A nanobody against a Saccharibacteria ATP-dependent zinc protease

The target is an ATP-dependent zinc protease from a Candidatus Saccharibacteria bacterium, and the sequence used here may be a single domain of it. The binder is a nanobody (VHH) of 117 residues. All structures and binding effects on this page are computed predictions, and none is an experimental measurement.

Target sequence: MTQYQIIIGRNEELEFVDVAKNIPAKIDTGAYRSSVHCQSIDVVKKNGKDVLVVTLFGHPCAPETQEVTFKKFERVSVTNSFGKKERRYAVMMRVKLGSKIFTTPFTLADRSNTLMPVLIGRTFLQGRFMVDVAKSHLGQKRLDLRTRFGNRLGVKEEDYEK

Starting nanobody: QVQLVESGGGLVQSGDSLRLSCTASGRGVRVTNGGWYRQAPGKRRELVADISAGGSTNYADSVKGRFTISRDNTKDTVYLQMNSLKPEDTAVYYCNADILGNPLTYWGKGTQVTVSS

Structure prediction before any mutation:
Amino acid sequence: MTQYQIIIGRNEELEFVDVAKNIPAKIDTGAYRSSVHCQSIDVVKKNGKDVLVVTLFGHPCAPETQEVTFKKFERVSVTNSFGKKERRYAVMMRVKLGSKIFTTPFTLADRSNTLMPVLIGRTFLQGRFMVDVAKSHLGQKRLDLRTRFGNRLGVKEEDYEK
Amino acid sequence: QVQLVESGGGLVQSGDSLRLSCTASGRGVRVTNGGWYRQAPGKRRELVADISAGGSTNYADSVKGRFTISRDNTKDTVYLQMNSLKPEDTAVYYCNADILGNPLTYWGKGTQVTVSS
Repeated sequence: MTQYQIIIGRNEELEFVDVAKNIPAKIDTGAYRSSVHCQSIDVVKKNGKDVLVVTLFGHPCAPETQEVTFKKFERVSVTNSFGKKERRYAVMMRVKLGSKIFTTPFTLADRSNTLMPVLIGRTFLQGRFMVDVAKSHLGQKRLDLRTRFGNRLGVKEEDYEK
Repeated sequence: QVQLVESGGGLVQSGDSLRLSCTASGRGVRVTNGGWYRQAPGKRRELVADISAGGSTNYADSVKGRFTISRDNTKDTVYLQMNSLKPEDTAVYYCNADILGNPLTYWGKGTQVTVSS
């Protein structure tokens, strides 16, 4: 079995295959789980089974929404920045970053108060990527998310990182 | 990139007909199951009609005999023919669809139907 170690920066653009392209993501080796911004999550019965109706994205830096239904999902516990556990839905999503295409879990979260709509954690990175924190593979137009988002909020990249 | 686009909504009078269309686009997209839902202000989104890959249809009681769901597999399009429209049919109409080989169900952005008395 061959493992590939691709070098990526602290910020990247991610594709959610068949869902959305060019979604900005913060790469965070201090996080265990990945998360993606959604505006709403509803649990609905369909044919006697629970399914998850999710409005993905709608973040200032990824404003176009995509409403999808996940037929498989789970509840997971995550510890927030105050040390308190919260429950989130987690779904499997097919993604592309660089030359790699794979399926990996994402928790669904409200990330409206963060710079990036997507956070990438160790479950995504392990065995696949190494991170060079001095680099960003986003172009200058797309790194101008601070100009579109941060200037309206008066914040800097370092102010988002905890 | 799978997208569903609804069209055919508008403002009509009670008793009129409308035909809604929902077209799926994207590389290699093939619609299997499709459906139409509606949501009036302050209410939950409710099923109006669905159609399976095999052509089986299902309708909400409130629209039976007035609405007909159909599909054109060559265009990856699902239709809702709405006859004898009533003011209570006023809502945003959303389509959804399953795509062959894709575990997600996709939703459109909705099209407004308004029926005045």

Residues are numbered sequentially along each chain, with no antibody numbering scheme. The site on the target is made mostly of strands, which supply V19, A20, V43, K46, V53, the run Q66, E67, V68, T69 and F70, and R94. Loops add D18, T65 and K71.

The starting nanobody meets this site with CDR3 and part of its framework. Its T105 and W107 form backbone-to-backbone hydrogen bonds with target T69 and E67, as neighbouring strands do in a sheet. Nearby, binder L104 and Y106 lie against target V68, and binder K109 hydrogen bonds to target T65. Salt bridges join binder R45 to target E67 and binder D98 to target K71. At the nanobody's N-terminus, Q1 rests on target V19 and V2 hydrogen bonds to target D18 and Q66.

Each design below adds one mutation to the working design, meaning the best nanobody up to that point, and is compared with it.

From what the model says, L104F likely diminishes binding. The leucine, in CDR3, sits against the hydrophobic target residues V68 and F70. With phenylalanine there, the model cannot place the nanobody on the target with confidence, so there are no reliable new contacts to compare. Both side chains are nonpolar, which suggests a problem of shape: a flat, rigid ring may not fit where the branched leucine does. The starting sequence remains the working design.

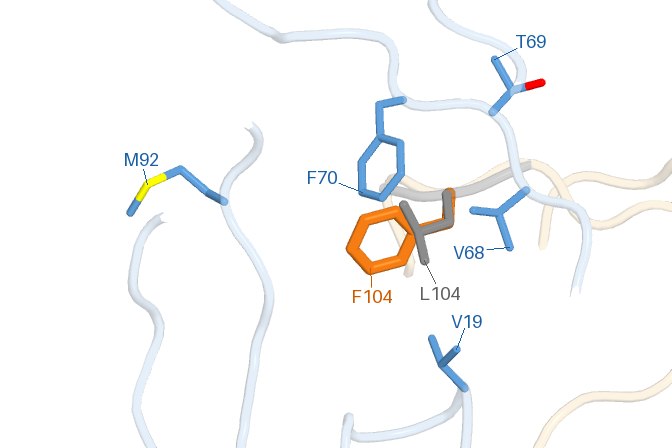
L104F laid onto the earlier design's pose near target V19, V68, T69, F70 and M92, with the old side chain in gray, the new one in orange and target residues in blue. Dashes in these pictures mark polar contacts in a single prediction; the text goes by what most predictions agree on, which may be fewer bonds.

N102S appears to improve binding to the target. This CDR3 position only grazes target D18, whether it holds asparagine or the smaller serine. The differences lie elsewhere, as binder V2 now rests against D18 and binder Y106 gives up a hydrogen bond to the D18 backbone. A shorter polar side chain may let the loop and the N-terminus settle differently around D18, though the contacts do not clearly account for the gain. N102S joins the working design.

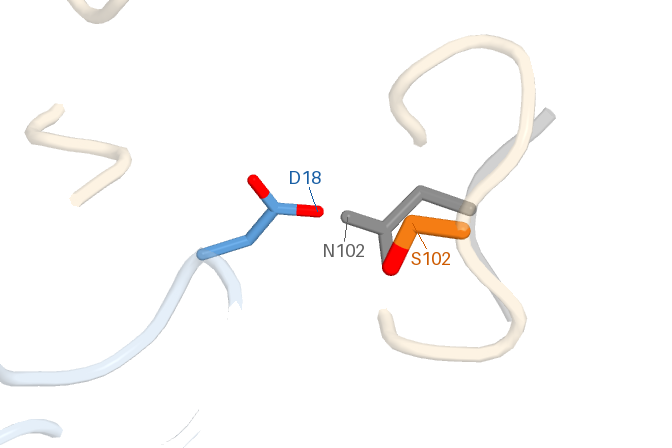
N102S beside target D18.

The model says V31I weakens the interface with the target. The mutation adds one carbon to a CDR1 side chain that has no lasting contact with the target before or after. Elsewhere, binder Y106 recovers its hydrogen bond to the backbone of target D18, and binder W107 comes to lie against target V53. These additions do not explain the result, and they show that a design can gain contacts and still be predicted to bind less well. V31 stays.

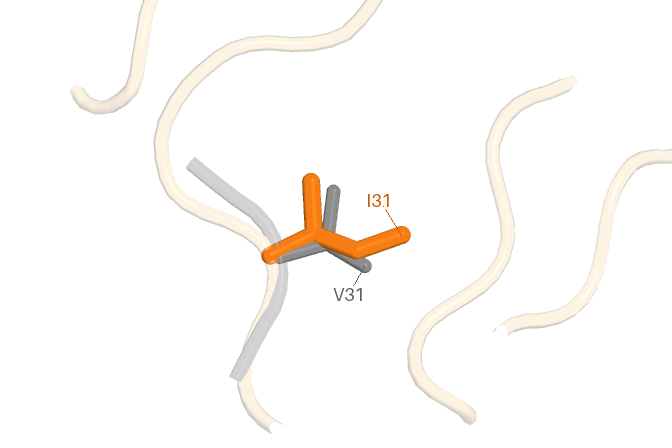
V31I, with no target residue close enough to be drawn.

T105N appears strongly detrimental to binding. The threonine sits in the stretch of CDR3 that pairs with the target strand, where its backbone hydrogen bonds to that of target T69. The asparagine variant has no dependable modelled position on the target. Asparagine could in principle make the same backbone bond, but it favors strands less than threonine does and carries its polar group farther out. Either property might disturb the pairing, and the mutation is dropped.

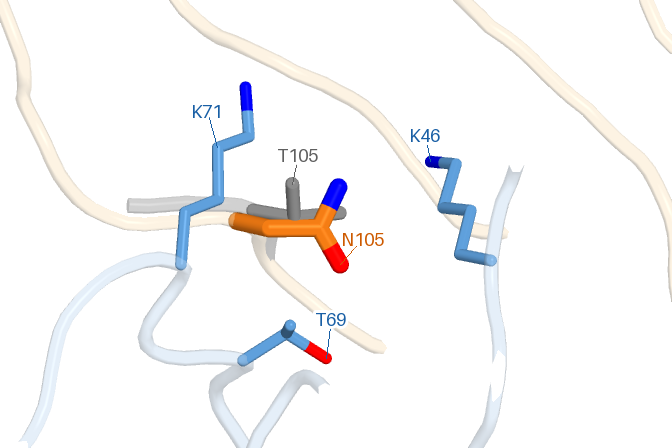
T105N laid onto the earlier design's pose, with target K46, T69 and K71.

Against the target, the D98N variant is predicted to perform far worse than the working design. The aspartate, in CDR3, forms a salt bridge with target K71. Asparagine has nearly the same size and shape but no charge, and with it the model no longer settles on a bound arrangement. Because so little else about the side chain changes, the likely lesson is that the negative charge opposite K71 matters. D98 is retained.

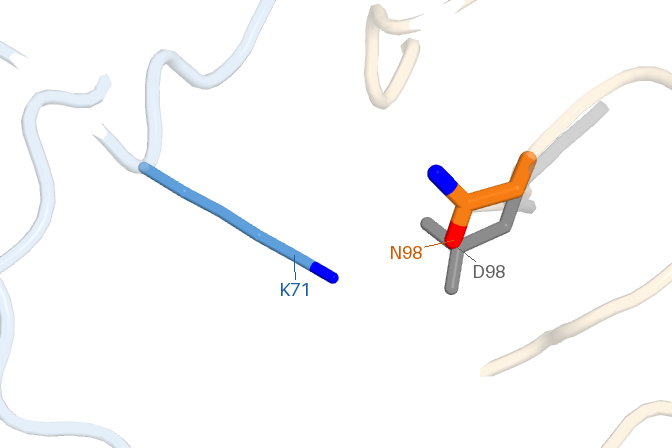
D98N next to target K71.

For the L104W variant, the predicted strength of binding shrinks sharply. Tryptophan puts the largest side chain of all in place of the leucine that lies on target V68 and F70, and the resulting complex is too uncertain to read contacts from. Taken with the phenylalanine design, this suggests that the hydrophobic patch has little room for an aromatic ring right beside the paired strands. The working design keeps its leucine.

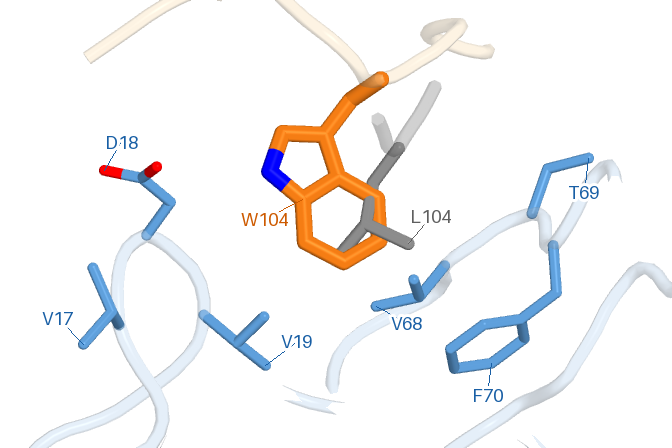
L104W with target V17, D18, V19, V68, T69 and F70.

From what the model says, L104H likely diminishes binding by a large margin. Here too the leucine's contacts with target V68 and F70 give way to a complex that cannot be placed reliably. Histidine is much smaller than tryptophan, so bulk alone is an unlikely explanation. Its ring is flat and also polar, and burying its nitrogens against nonpolar side chains would probably be costly. The mutation is not kept.

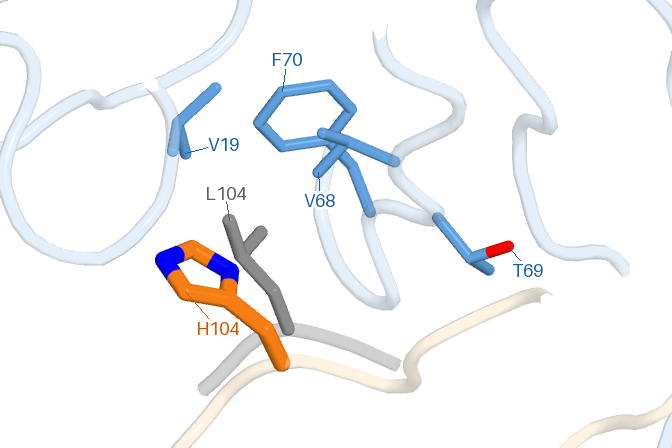
L104H with target V19, V68, T69 and F70.

P103V appears to impair binding to the target severely. The proline, in CDR3, only brushes target K71, yet the valine variant yields no trustworthy bound structure. So light a contact is unlikely to explain so large an effect. Proline restricts the backbone, and it may hold the loop in a shape that presents binder L104 and the residues after it to the target. P103 stays in place.

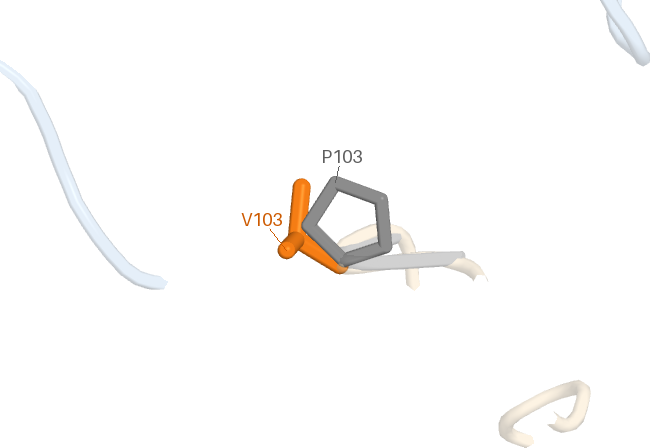
P103V, with no target residue near enough to appear.

The model says Y106S greatly weakens the interface with the target. In the working design this CDR3 tyrosine lies against target D18 and V68. Serine keeps a hydroxyl group but removes the ring, and the model is left unsure where the nanobody sits. The ring probably provides a broad surface over V68 that so short a side chain cannot replace. The working design is unchanged.

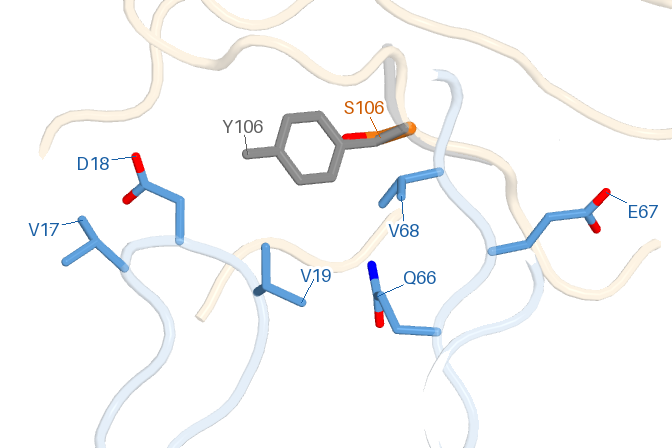
Y106S laid onto the earlier design's pose, with target V17, D18, V19, Q66, E67 and V68.

T105S appears beneficial to binding. Serine is threonine without its methyl group, and it preserves the backbone hydrogen bonding with target T69. It also nestles against T69, a contact that the threonine made in the starting nanobody but no longer makes in the working design. Serine is not a strong strand former, so this result suggests that the trouble with asparagine had more to do with its size or shape. A compact hydroxyl side chain may simply fit best here. T105S is carried forward along with N102S.

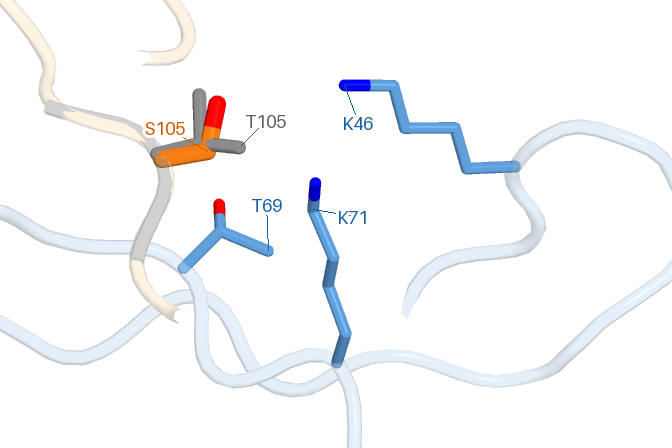
T105S with target K46, T69 and K71.

Against the target, the S105R variant is predicted to perform far worse than the working design. The serine hydrogen bonds to target T69 through its backbone and sits close against that residue, while the arginine variant has no reliable placement. Arginine is long and positively charged, and target K46 and K71 are nearby, so crowding and charge repulsion are both plausible causes. S105 remains.

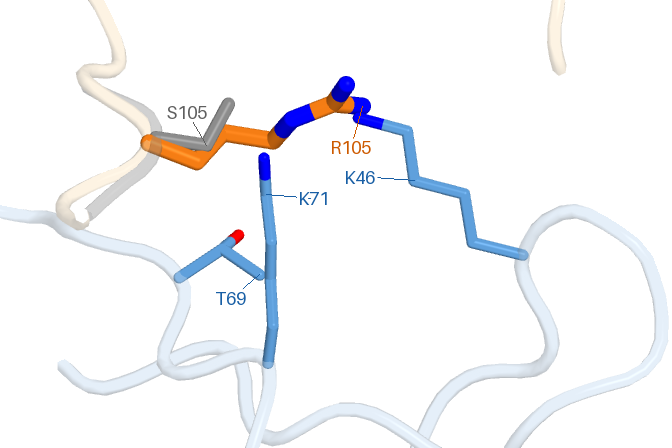
S105R laid onto the earlier design's pose, with target K46, T69 and K71.

For the P103V variant, now made on the working design that carries S105, the predicted strength of binding shrinks greatly. This time the modelled complex can be read. The proline lightly skims target T69, K71 and R94, and the valine still skims T69 and K71. The more telling losses are at other positions: binder L104 comes away from target V68, and binder V2 and Y106 come away from target D18. This supports the idea that the proline positions its neighbours, and it is kept.

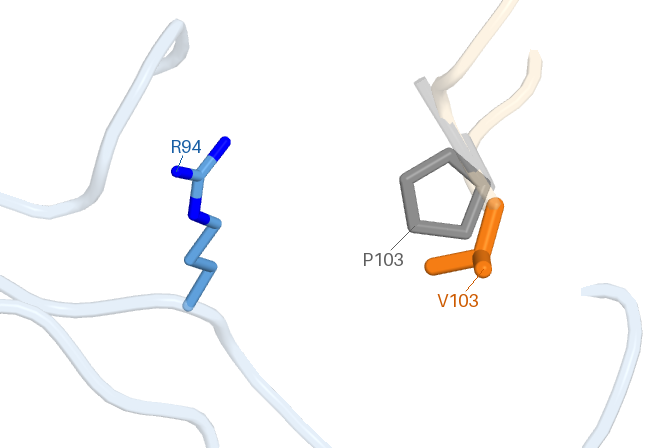
P103V with target R94.

From what the model says, L104M likely diminishes binding substantially. Methionine keeps the leucine's contacts with target V68 and F70 and also reaches target V19, while farther along the chain binder K109 loses a hydrogen bond to target T65. These changes hardly explain the size of the drop. Methionine is longer and more flexible than leucine, so it may cost more to hold in place or may shift the paired strand. Being hydrophobic does not seem to be enough at this position, and L104 stays.

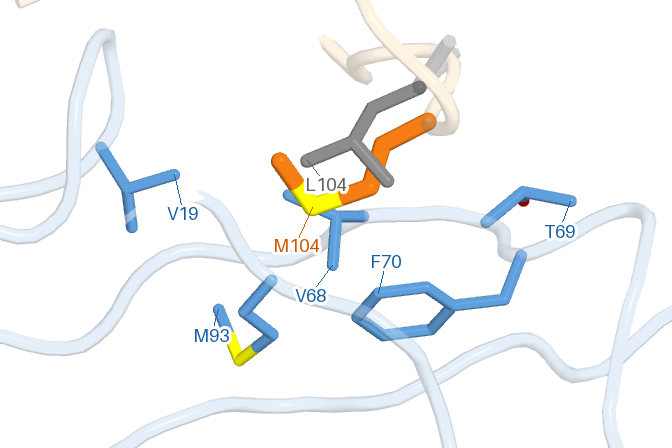
L104M with target V19, V68, T69, F70 and M93.

Y106S, repeated on the working design with S105, appears to impair binding to the target severely. As before, the tyrosine's contacts with target D18 and V68 give way to a complex the model cannot pin down. The neighbouring serine evidently does not make up for the missing ring, and the mutation is dropped again.

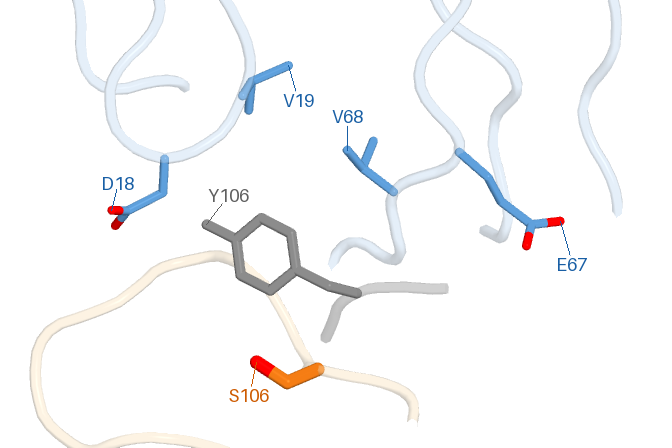
Y106S with target D18, V19, E67 and V68.

The model says D98P greatly weakens the interface with the target. Proline cannot form the aspartate's salt bridge with target K71, and no convincing bound structure emerges. It also removes a backbone NH and may distort the start of CDR3. That second effect is not needed to explain the outcome, since the much milder asparagine also fared badly, and loss of the charge is what the two have in common. D98 is kept.

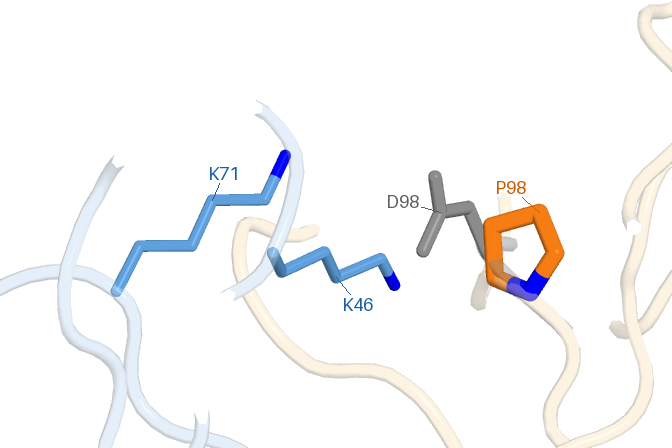
D98P with target K46 and K71.

Y106F appears strongly beneficial to binding. Phenylalanine lies against target D18 and V68 just as the tyrosine does, so the contacts alone do not explain the gain. The only chemical difference is the hydroxyl, and the tyrosine's hydrogen bond to the D18 backbone has been absent from the working design since N102S. A partly buried hydroxyl without a good partner gives up contact with water for little return, so removing it may help. This reading also fits the serine variants, which had a hydroxyl but no ring. Y106F enters the working design.

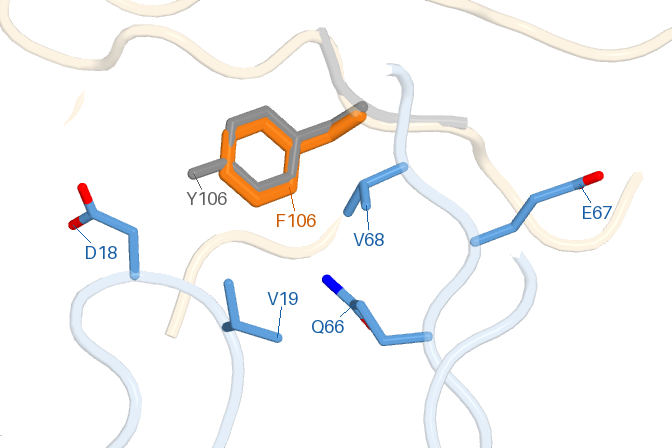
Y106F with target D18, V19, Q66, E67 and V68.

Against the target, the G54D variant is predicted to perform on par with the working design. Position 54 is in CDR2, and neither glycine nor aspartate makes a lasting contact with the target. The added charge presumably sits in solvent, where it has little influence on the interface. With no clear gain, the glycine stays.

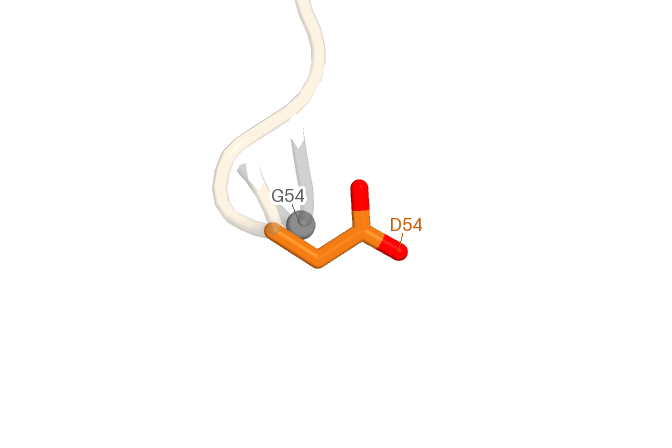
G54D, with no target residue within drawing range.

The best design overall carries N102S, T105S and Y106F, all in CDR3. It is predicted to bind far better than the starting nanobody, and the model is confident about its interface.

Final nanobody: QVQLVESGGGLVQSGDSLRLSCTASGRGVRVTNGGWYRQAPGKRRELVADISAGGSTNYADSVKGRFTISRDNTKDTVYLQMNSLKPEDTAVYYCNADILGSPLSFWGKGTQVTVSS

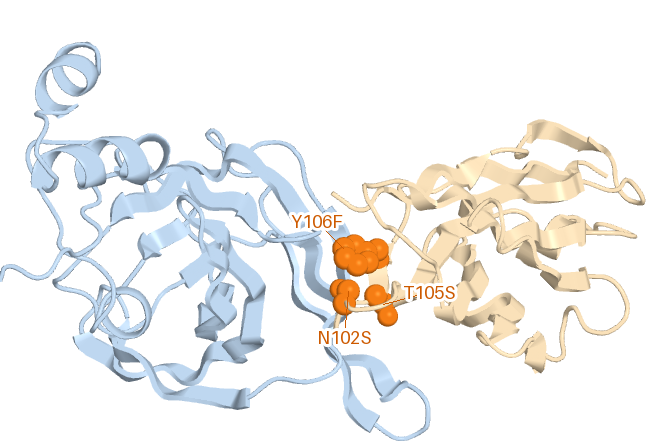
The whole final complex, with the target in pale blue, the nanobody in pale orange and the side chains that differ from the start as orange spheres.

The predictions favor a binder that pairs with the target's strand, through backbone hydrogen bonds from binder S105 to target T69 and from binder W107 to target E67. Beside that pairing, they favor leucine at binder 104 against target V68 and F70, and an aromatic ring at binder 106 against target D18 and V68, with phenylalanine preferred to tyrosine. Binder 105 does best with a small serine, and binder 98 with a negative charge facing target K71. Proline at 103 and serine at 102 hardly contact the target and probably act through the shape of the loop.

The framework also contributes in the final model, although its contacts were never tested by mutation. Binder W107 lies against target V53, E67 and V68, binder R45 pairs with target E67, binder K109 hydrogen bonds to target T65, and binder Q1 and V2 meet target V19, D18 and Q66.

The predictions argue against rings or methionine at binder 104, longer side chains such as asparagine or arginine at 105, and valine in place of the proline at 103. They also disfavor removing the ring at 106 or the charge at 98, and the mutations tried away from the interface, in CDR1 and CDR2, bring no predicted gain. What the model rewards on this target is a small trim to a CDR3 side chain that leaves the strand pairing, the hydrophobic contacts and the salt bridges in place.